Researcher: The target is an archaeal DsrE/DsrF-like family protein: MTNLLLVLSKDPYTTEIPNLVLDIGLNARTKKGSGVSLYLVEDGVTAARKSEFGNKLLDAKKKGIRILADDKAVQSRGLDGNLIPGVEIKEISALLDHIVEDNTKVAWF

The starting minibinder is: SLKKAAKAALKEILKLIDKEDLEAAYKYVKKNVSKAEAKLIKPELKKKIREIVEDWRKGGKMTYKELKESLKLKQNVIFYMSVYFGDDDD

Structure prediction before any mutation:
């Protein structure tokens, strides 16, 4: 079983890329049973706001996708306290650990 | 030999990555790299990624932005090869 790390840097309110990334993750999770993590960096952290798109992330989390967010990106955008429940806020070291793992495919959007 | 061809392709891919020209790197892979070569190239790119991460953690001179961009470019080429050639590892 191959783990998939999807790094998302794009805001879902200005581009369709976050919807595409979520579809990729859901497909990998439901069709292959892959361990899927969605790691939000830069403007991508806005995808996890309490919002209509955030509700899509809640549904994905129920299907077994881990949602992680860069601590600096969340803080600099003032998003503390306004994220959907269950987002794991992490320092860069967690991203680097995932990137160097064997058996983890990484795609960066 | 296969190993020699893979090494030459890796060198060219790294040059294109250094230019931050991801589209050119993808075109190069599509036109010039075989599935067998990609199987040798992907681990070498991953090794480069590990080296960059280790250097950063030991107090290397890259800024956070430079680190992310370097990792992004290399990871995306690895991912492209996996999709294009249809990796079969599960």
């Amino acid at each position: 079983m191959t783990n998939l790390l999807l790094v998302l840097s794009k805001d879902p309110y200005t581009t369709e890329i976050p919807n595409l990334v979520l579809d990729i993750g859901l497909n990998a999770r439901t069709k292959k049973g892959s361990g899927v993590s969605l790691y939000l960096v830069e403007d991508g952290v806005t995808a996890a706001r309490k919002s209509e798109f955030g509700n899509k992330l809640l549904d994905a989390k129920k299907k077994g996708i881990r949602i992680l967010a860069d601590d600096k990106a969340v803080q600099s955008r003032g998003l503390d306290g306004n994220l959907i429940p269950g987002v794991e806020i992490k320092e860069i070291s967690a991203l680097l650990d995932h990137i160097v793992e064997d058996n983890t495919k990484v795609a960066w959007f | 030999s296969l190993k020699k061809a893979a090494k030459a392709a890796l060198k060219e891919i790294l040059k294109l990555i250094d230019k931050e020209d991801l589209e050119a790197a993808y075109k190069y892979v599509k036109k010039n790299v075989s599935k067998a070569e990609a199987k040798l190239i992907k681990p070498e790119l991953k090794k480069k990624i590990r080296e960059i991460v280790e250097d950063w953690r030991k107090g290397g001179k890259m800024t956070y932005k430079e680190l992310k961009e370097s990792l992004k470019l290399k990871q995306n080429v690895i991912f492209y090869m996996s999709v294009y050639f249809g990796d079969d590892d599960d």

Modeller: All binding outcomes here are predictions, drawn from target–binder structures that are themselves computed rather than measured.

Researcher: The first binder mutant combines p.Trp56Phe and p.Ser82Asp. Trp56, on helix 3, rests against target Leu96, while Ser82, on helix 4, has no lasting target contact. What happens?

Modeller: The calculation favors the pair, which becomes the baseline. Phe56 still meets Leu96, Asp82 reaches target Lys105, and binder Gln75 adds contact with target Ile99 and a hydrogen bond to target Trp108. An acid may suit the nearby lysine, but either mutation could be responsible.

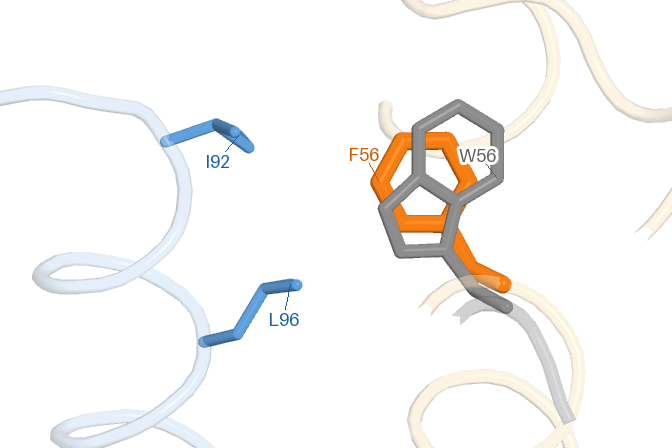
Binder p.Trp56Phe beside target Ile92 and Leu96, with the old side chain gray, the new one orange and target residues blue. These views use one predicted model apiece and draw its polar contacts as dashes; the text goes by what most predictions agree on, which may be fewer bonds.

Researcher: Binder Lys68 forms a salt bridge with target Glu42, and both it and Lys72 lie against target Trp108. What about p.Lys68Ile with p.Lys72Ile?

Modeller: They are strongly disfavored by the calculation, and the binder has no reliable placement. Losing the charge pair and the flexible lysine chains may matter, but there are no trustworthy contacts to check.

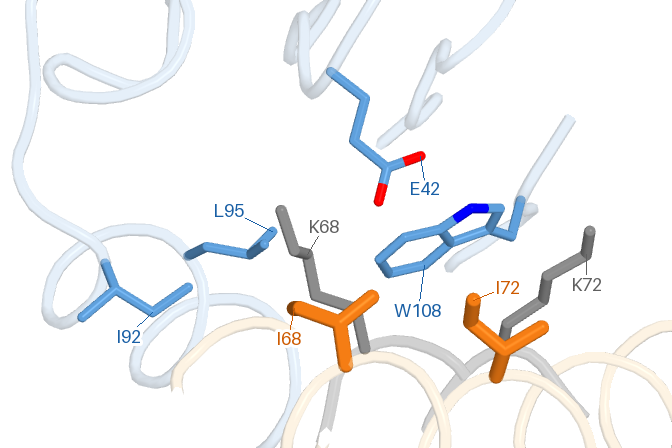
Binder p.Lys68Ile and p.Lys72Ile with target Glu42, Ile92, Leu95 and Trp108.

Researcher: And p.Lys72Met alone, changing just that neighbor of target Trp108?

Modeller: Predicted stability is about the same, so the baseline keeps Lys72. Methionine also leans on Trp108, suggesting that a long, flexible chain serves here even without a charge.

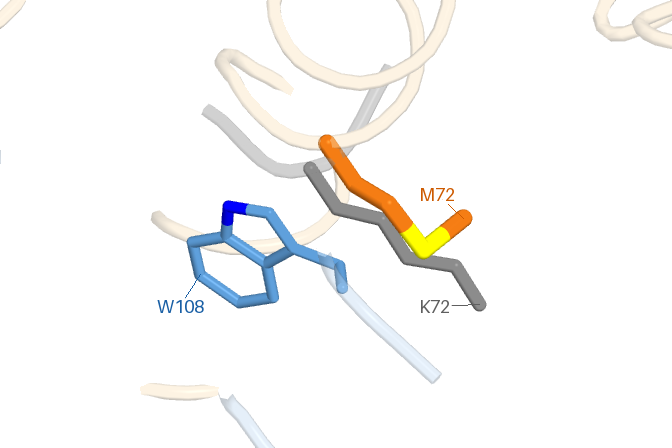
Binder p.Lys72Met beside target Trp108.

Researcher: Take p.Arg57Lys, p.Lys68Ser and p.Gln75Ala. Arg57 hydrogen-bonds to target Ser93, touches Leu96 and pairs with Asp97. Lys68 engages target Glu42 and Trp108, and Gln75 meets target Ile99, Val106 and Trp108.

Modeller: This mutant is computed to be unfavorable. Of those partners, Lys57 retains only Asp97, Ser68 only Trp108, and Ala75 only Val106. The shorter side chains probably give up too much packing and polar bonding, though their shares cannot be separated.

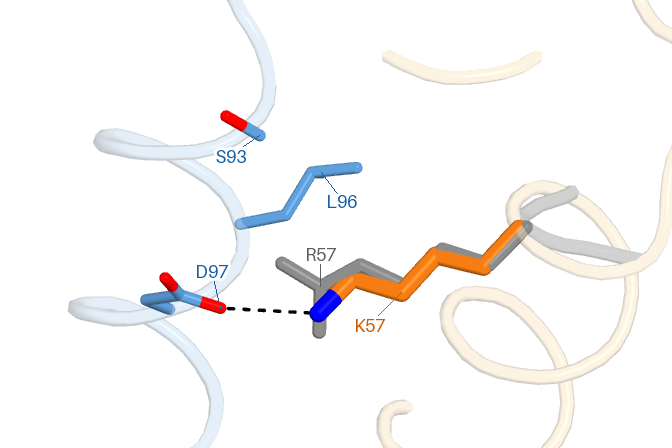
Binder p.Arg57Lys with target Ser93, Leu96 and Asp97.

Researcher: Binder Phe79 sits against Ala107 in a target strand. How does p.Phe79Asp fare?

Modeller: It is predicted to destabilize the complex greatly, and no dependable binding arrangement emerges. The likely cost is replacing a large nonpolar ring with a charge that must shed water to approach a nonpolar surface.

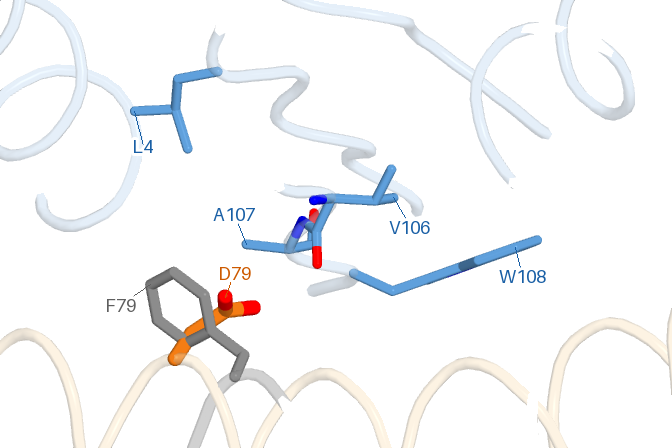
Binder p.Phe79Asp with target Leu4, Val106, Ala107 and Trp108.

Researcher: What of p.Gln75Ile? The glutamine touches target Ile99 and Val106 and hydrogen-bonds to Trp108.

Modeller: This mutation is predicted to stabilize the complex and joins the baseline. Ile75 nestles against target Ile99, Val106, Ala107 and Trp108, while binder Tyr64 gains a hydrogen bond to target Glu42. Filling this hydrophobic patch between helix and strand apparently outweighs the glutamine's hydrogen bond.

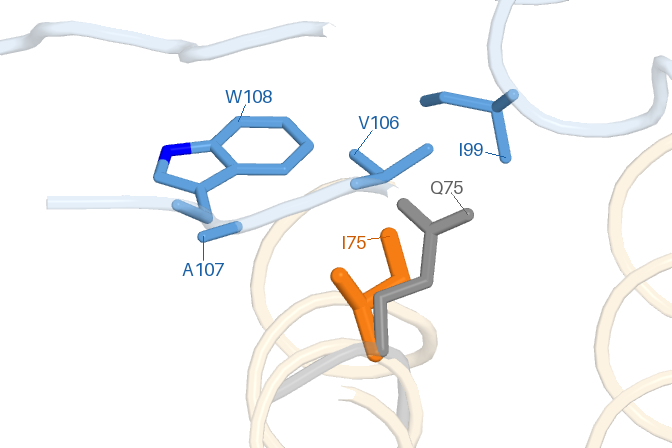
Binder p.Gln75Ile among target Ile99, Val106, Ala107 and Trp108.

Researcher: Consider p.Arg57Glu with p.Lys68Ile. Arg57 bonds to target Ser93 and Asp97, and Lys68 contacts target Glu42 and Trp108.

Modeller: The calculation heavily disfavors them. The binder shifts, and its Arg50 loses a salt bridge to target Asp102. Glu57 still hydrogen-bonds to Ser93 but lies near the like charge of target Glu91. Ile68 touches target Glu42, Ile92 and Trp108 without pairing charges. Together they probably match this acidic surface poorly.

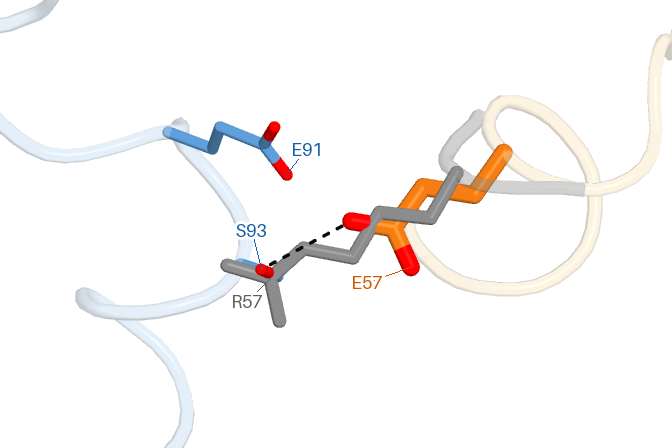
Binder p.Arg57Glu near target Glu91 and Ser93, with the old binder laid onto the new pose.

Researcher: Suppose p.Lys68Arg comes with p.Leu71Phe. Lys68 has those same partners, and binder Leu71 only grazes target Leu96 and Ile99.

Modeller: That combination is computed to be highly unfavorable. Arg68 keeps the salt bridge to target Glu42 but leaves Trp108. Phe71 presses on target Leu96, Ile99 and Trp108, while binder Ile75 loses target Ala107. The ring may crowd its neighbors, or arginine may fit less well than lysine.

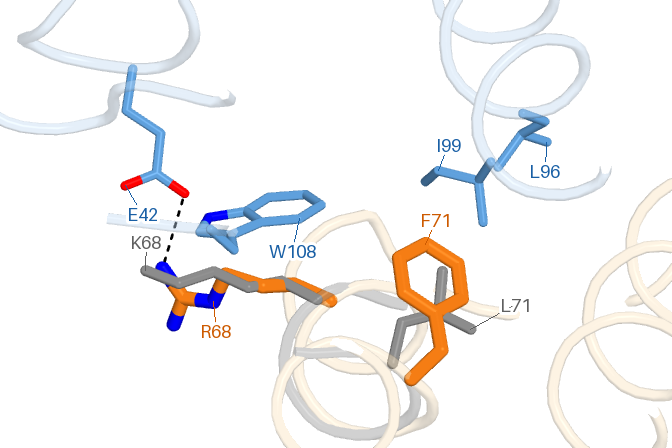
Binder p.Lys68Arg and p.Leu71Phe with target Glu42, Leu96, Ile99 and Trp108.

Researcher: How about p.Val53Leu, p.Lys72Arg and p.Asp88Asn? Val53 contacts target Leu96 and Val100, Lys72 meets target Trp108, and Asp88, in a binder loop, has no regular partner.

Modeller: A large destabilization is predicted, with no credible docking of the binder. Leucine might overfill the space against the target helix, but without contacts the cause stays open.

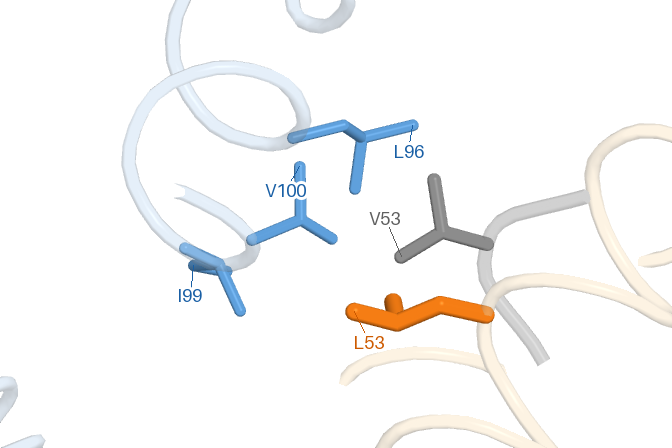
Binder p.Val53Leu beside target Leu96, Ile99 and Val100.

Researcher: Next are p.Ile75Asn and p.Asn76Lys. Ile75 occupies the hydrophobic patch, and Asn76 touches target Trp108 and hydrogen-bonds to its backbone.

Modeller: These are strongly disfavored by the calculation. Asn75 reaches only target Val106, and Lys76 merely brushes Trp108, without the backbone bond. Both losses plausibly contribute.

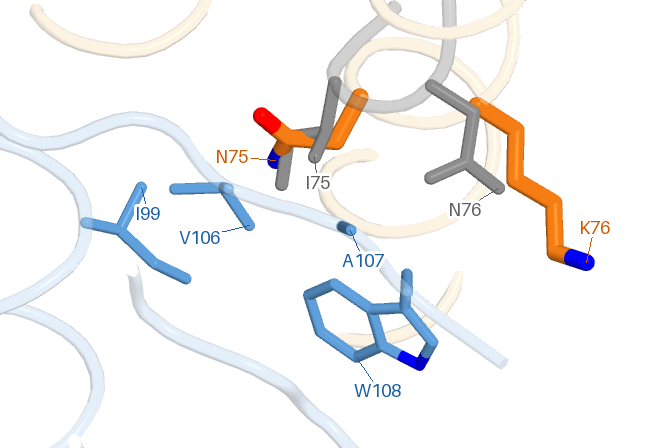
Binder p.Ile75Asn and p.Asn76Lys with target Ile99, Val106, Ala107 and Trp108.

Researcher: What does p.Ile75Val do alone, where isoleucine spans target Ile99, Val106, Ala107 and Trp108?

Modeller: It is computed to be unfavorable, so Ile75 stays. Valine holds Val106 and Trp108 but loses Ile99 and Ala107. It is also nonpolar and branched, just a carbon smaller, which suggests that reach matters as well as hydrophobicity.

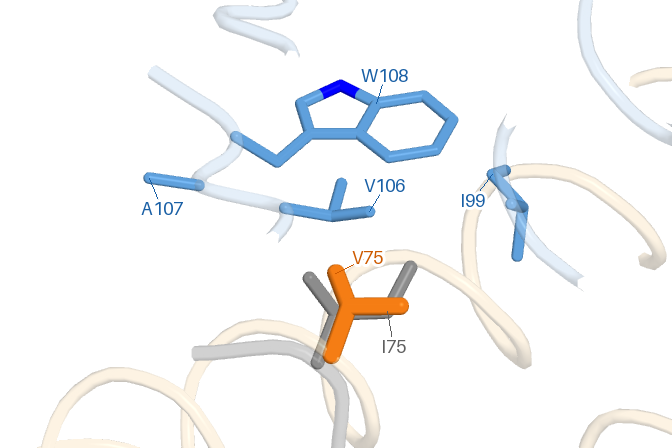
Binder p.Ile75Val among target Ile99, Val106, Ala107 and Trp108.

Researcher: Binder Lys31, on helix 2, makes no consistent target contact. What follows from p.Lys31Glu?

Modeller: The calculation is essentially indifferent, and the baseline stands. Glu31 finds no partner either, so the charge reversal is probably too remote to matter.

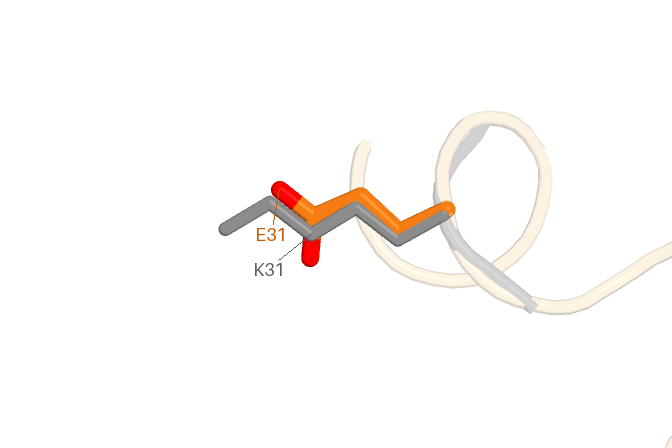
Binder p.Lys31Glu, with no target residue close enough to draw.

Researcher: Now p.Lys30Arg, p.Arg57Lys and p.Ser70Ala. Lys30 and Ser70 lack persistent target contacts, while Arg57 bonds to target Ser93 and Asp97.

Modeller: This mutant is favored by the calculation, and all three mutations enter the baseline. Lys57 keeps the Asp97 salt bridge but loses Ser93, Arg30 and Ala70 stay unengaged, and binder Phe56 gains target Ile92. These contacts do not clearly explain the gain. They come with the same Lys57 as an earlier disfavored mutant, hinting that its trouble lay with Ser68 or Ala75.

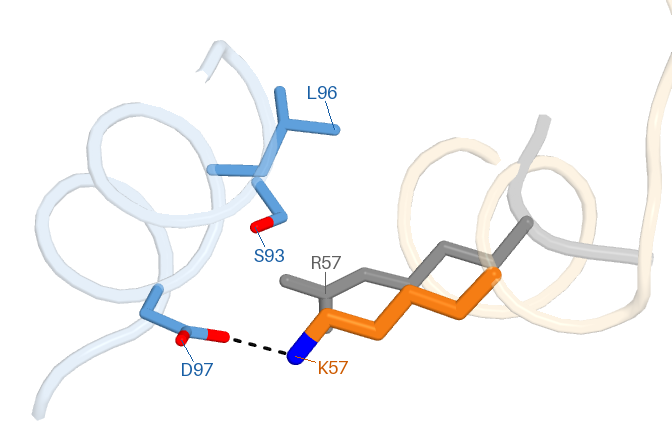
Binder p.Arg57Lys beside target Ser93, Leu96 and Asp97.

Researcher: And p.Lys72Ile with p.Phe79Trp? Lys72 rests on target Trp108, and Phe79 now lies along target Lys105, Val106 and Ala107.

Modeller: The pair is predicted to destabilize the complex. Ile72 maintains contact with Trp108. Trp79 keeps Ala107 but trades its other partners for target Leu4 and Ile24, and binder Tyr64 loses target Val41 and Trp108. The larger ring may unsettle helix 4, although Ile72 could also contribute.

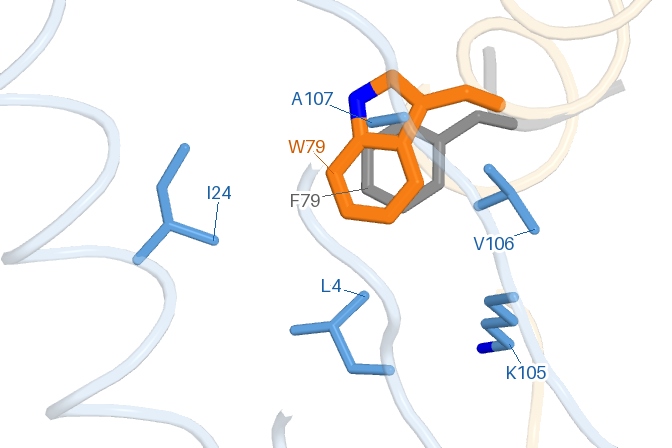
Binder p.Phe79Trp with target Leu4, Ile24, Lys105, Val106 and Ala107.

Researcher: Another mutant carries p.Phe79Thr, p.Asp82Glu and p.Asp89Tyr. Phe79 covers that same strand, Asp82 touches target Lys105, and Asp89 scarcely reaches target Thr2.

Modeller: The computed effect is very unfavorable. Thr79 hydrogen-bonds to the backbone of target Val106, Glu82 forms a salt bridge with Lys105, and Tyr89 leans on that lysine. Binder Asn76 loses its backbone bond to target Trp108. The new polar bonds seemingly cannot replace what is lost, including the ring's packing.

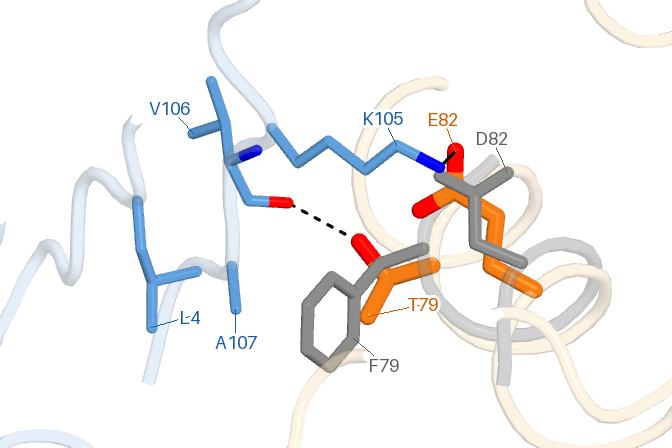
Binder p.Phe79Thr and p.Asp82Glu with target Leu4, Lys105, Val106 and Ala107.

Researcher: What about p.Tyr64Phe with p.Ile75Thr? Tyr64 contacts target Val41, Glu42, Ile92 and Trp108, hydrogen-bonding to Glu42, and Ile75 fills the hydrophobic patch.

Modeller: The calculation disfavors this by a wide margin. Phe64 loses the hydrogen bond and Trp108, while Thr75 touches only target Val106. A small polar residue at 75 probably underfills the patch, so the worth of the tyrosine hydroxyl remains uncertain.

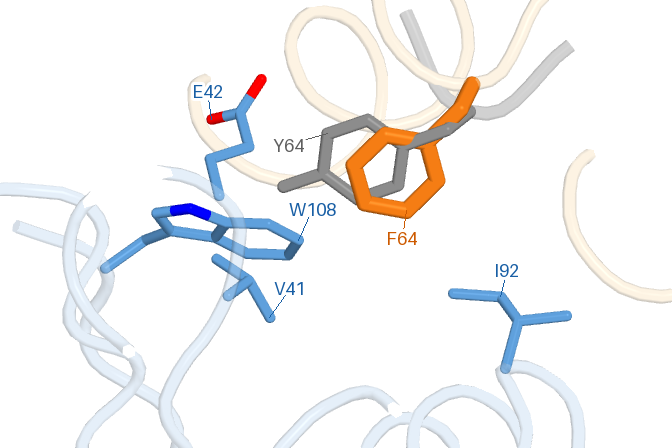
Binder p.Tyr64Phe with target Val41, Glu42, Ile92 and Trp108.

Researcher: Which design comes out best overall?

Modeller: The baseline carrying p.Lys30Arg, p.Trp56Phe, p.Arg57Lys, p.Ser70Ala, p.Gln75Ile and p.Ser82Asp. The calculation greatly favors it over the start and models its interface with confidence. Its sequence is: SLKKAAKAALKEILKLIDKEDLEAAYKYVRKNVSKAEAKLIKPELKKKIREIVEDFKKGGKMTYKELKEALKLKINVIFYMDVYFGDDDD

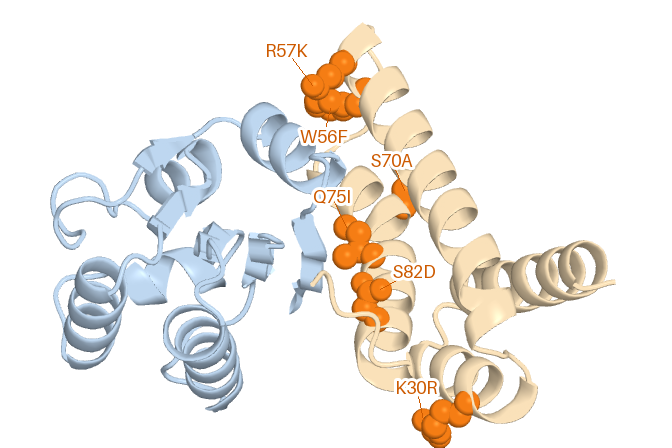
The final complex, with the target pale blue, the binder pale orange and side chains that differ from the start as orange spheres.

Researcher: So what does this target want from a binder?

Modeller: The predictions favor well-sized nonpolar side chains against the target's helix and strand. The clearest evidence is on binder helix 4, where isoleucine at 75 beats glutamine and valine, and phenylalanine at 79 far surpasses aspartate. Position 72 accepts lysine or methionine beside target Trp108. Binder Val53, Phe56 and Leu67 cover the target helix around Leu96.

Around this core, the favored design pairs binder Arg50, Lys57 and Lys68 with target Asp102, Asp97 and Glu42, respectively. Binder Tyr64 hydrogen-bonds to target Glu42, and binder Asn76 to the backbone of target Trp108.

The predictions argue against smaller or polar residues at binder position 75 and an acid at 79. Less certainly, since those mutations come in groups, they also discourage removing the positive charges at 57 and 68 or adding bulk at 53, 71 and 79.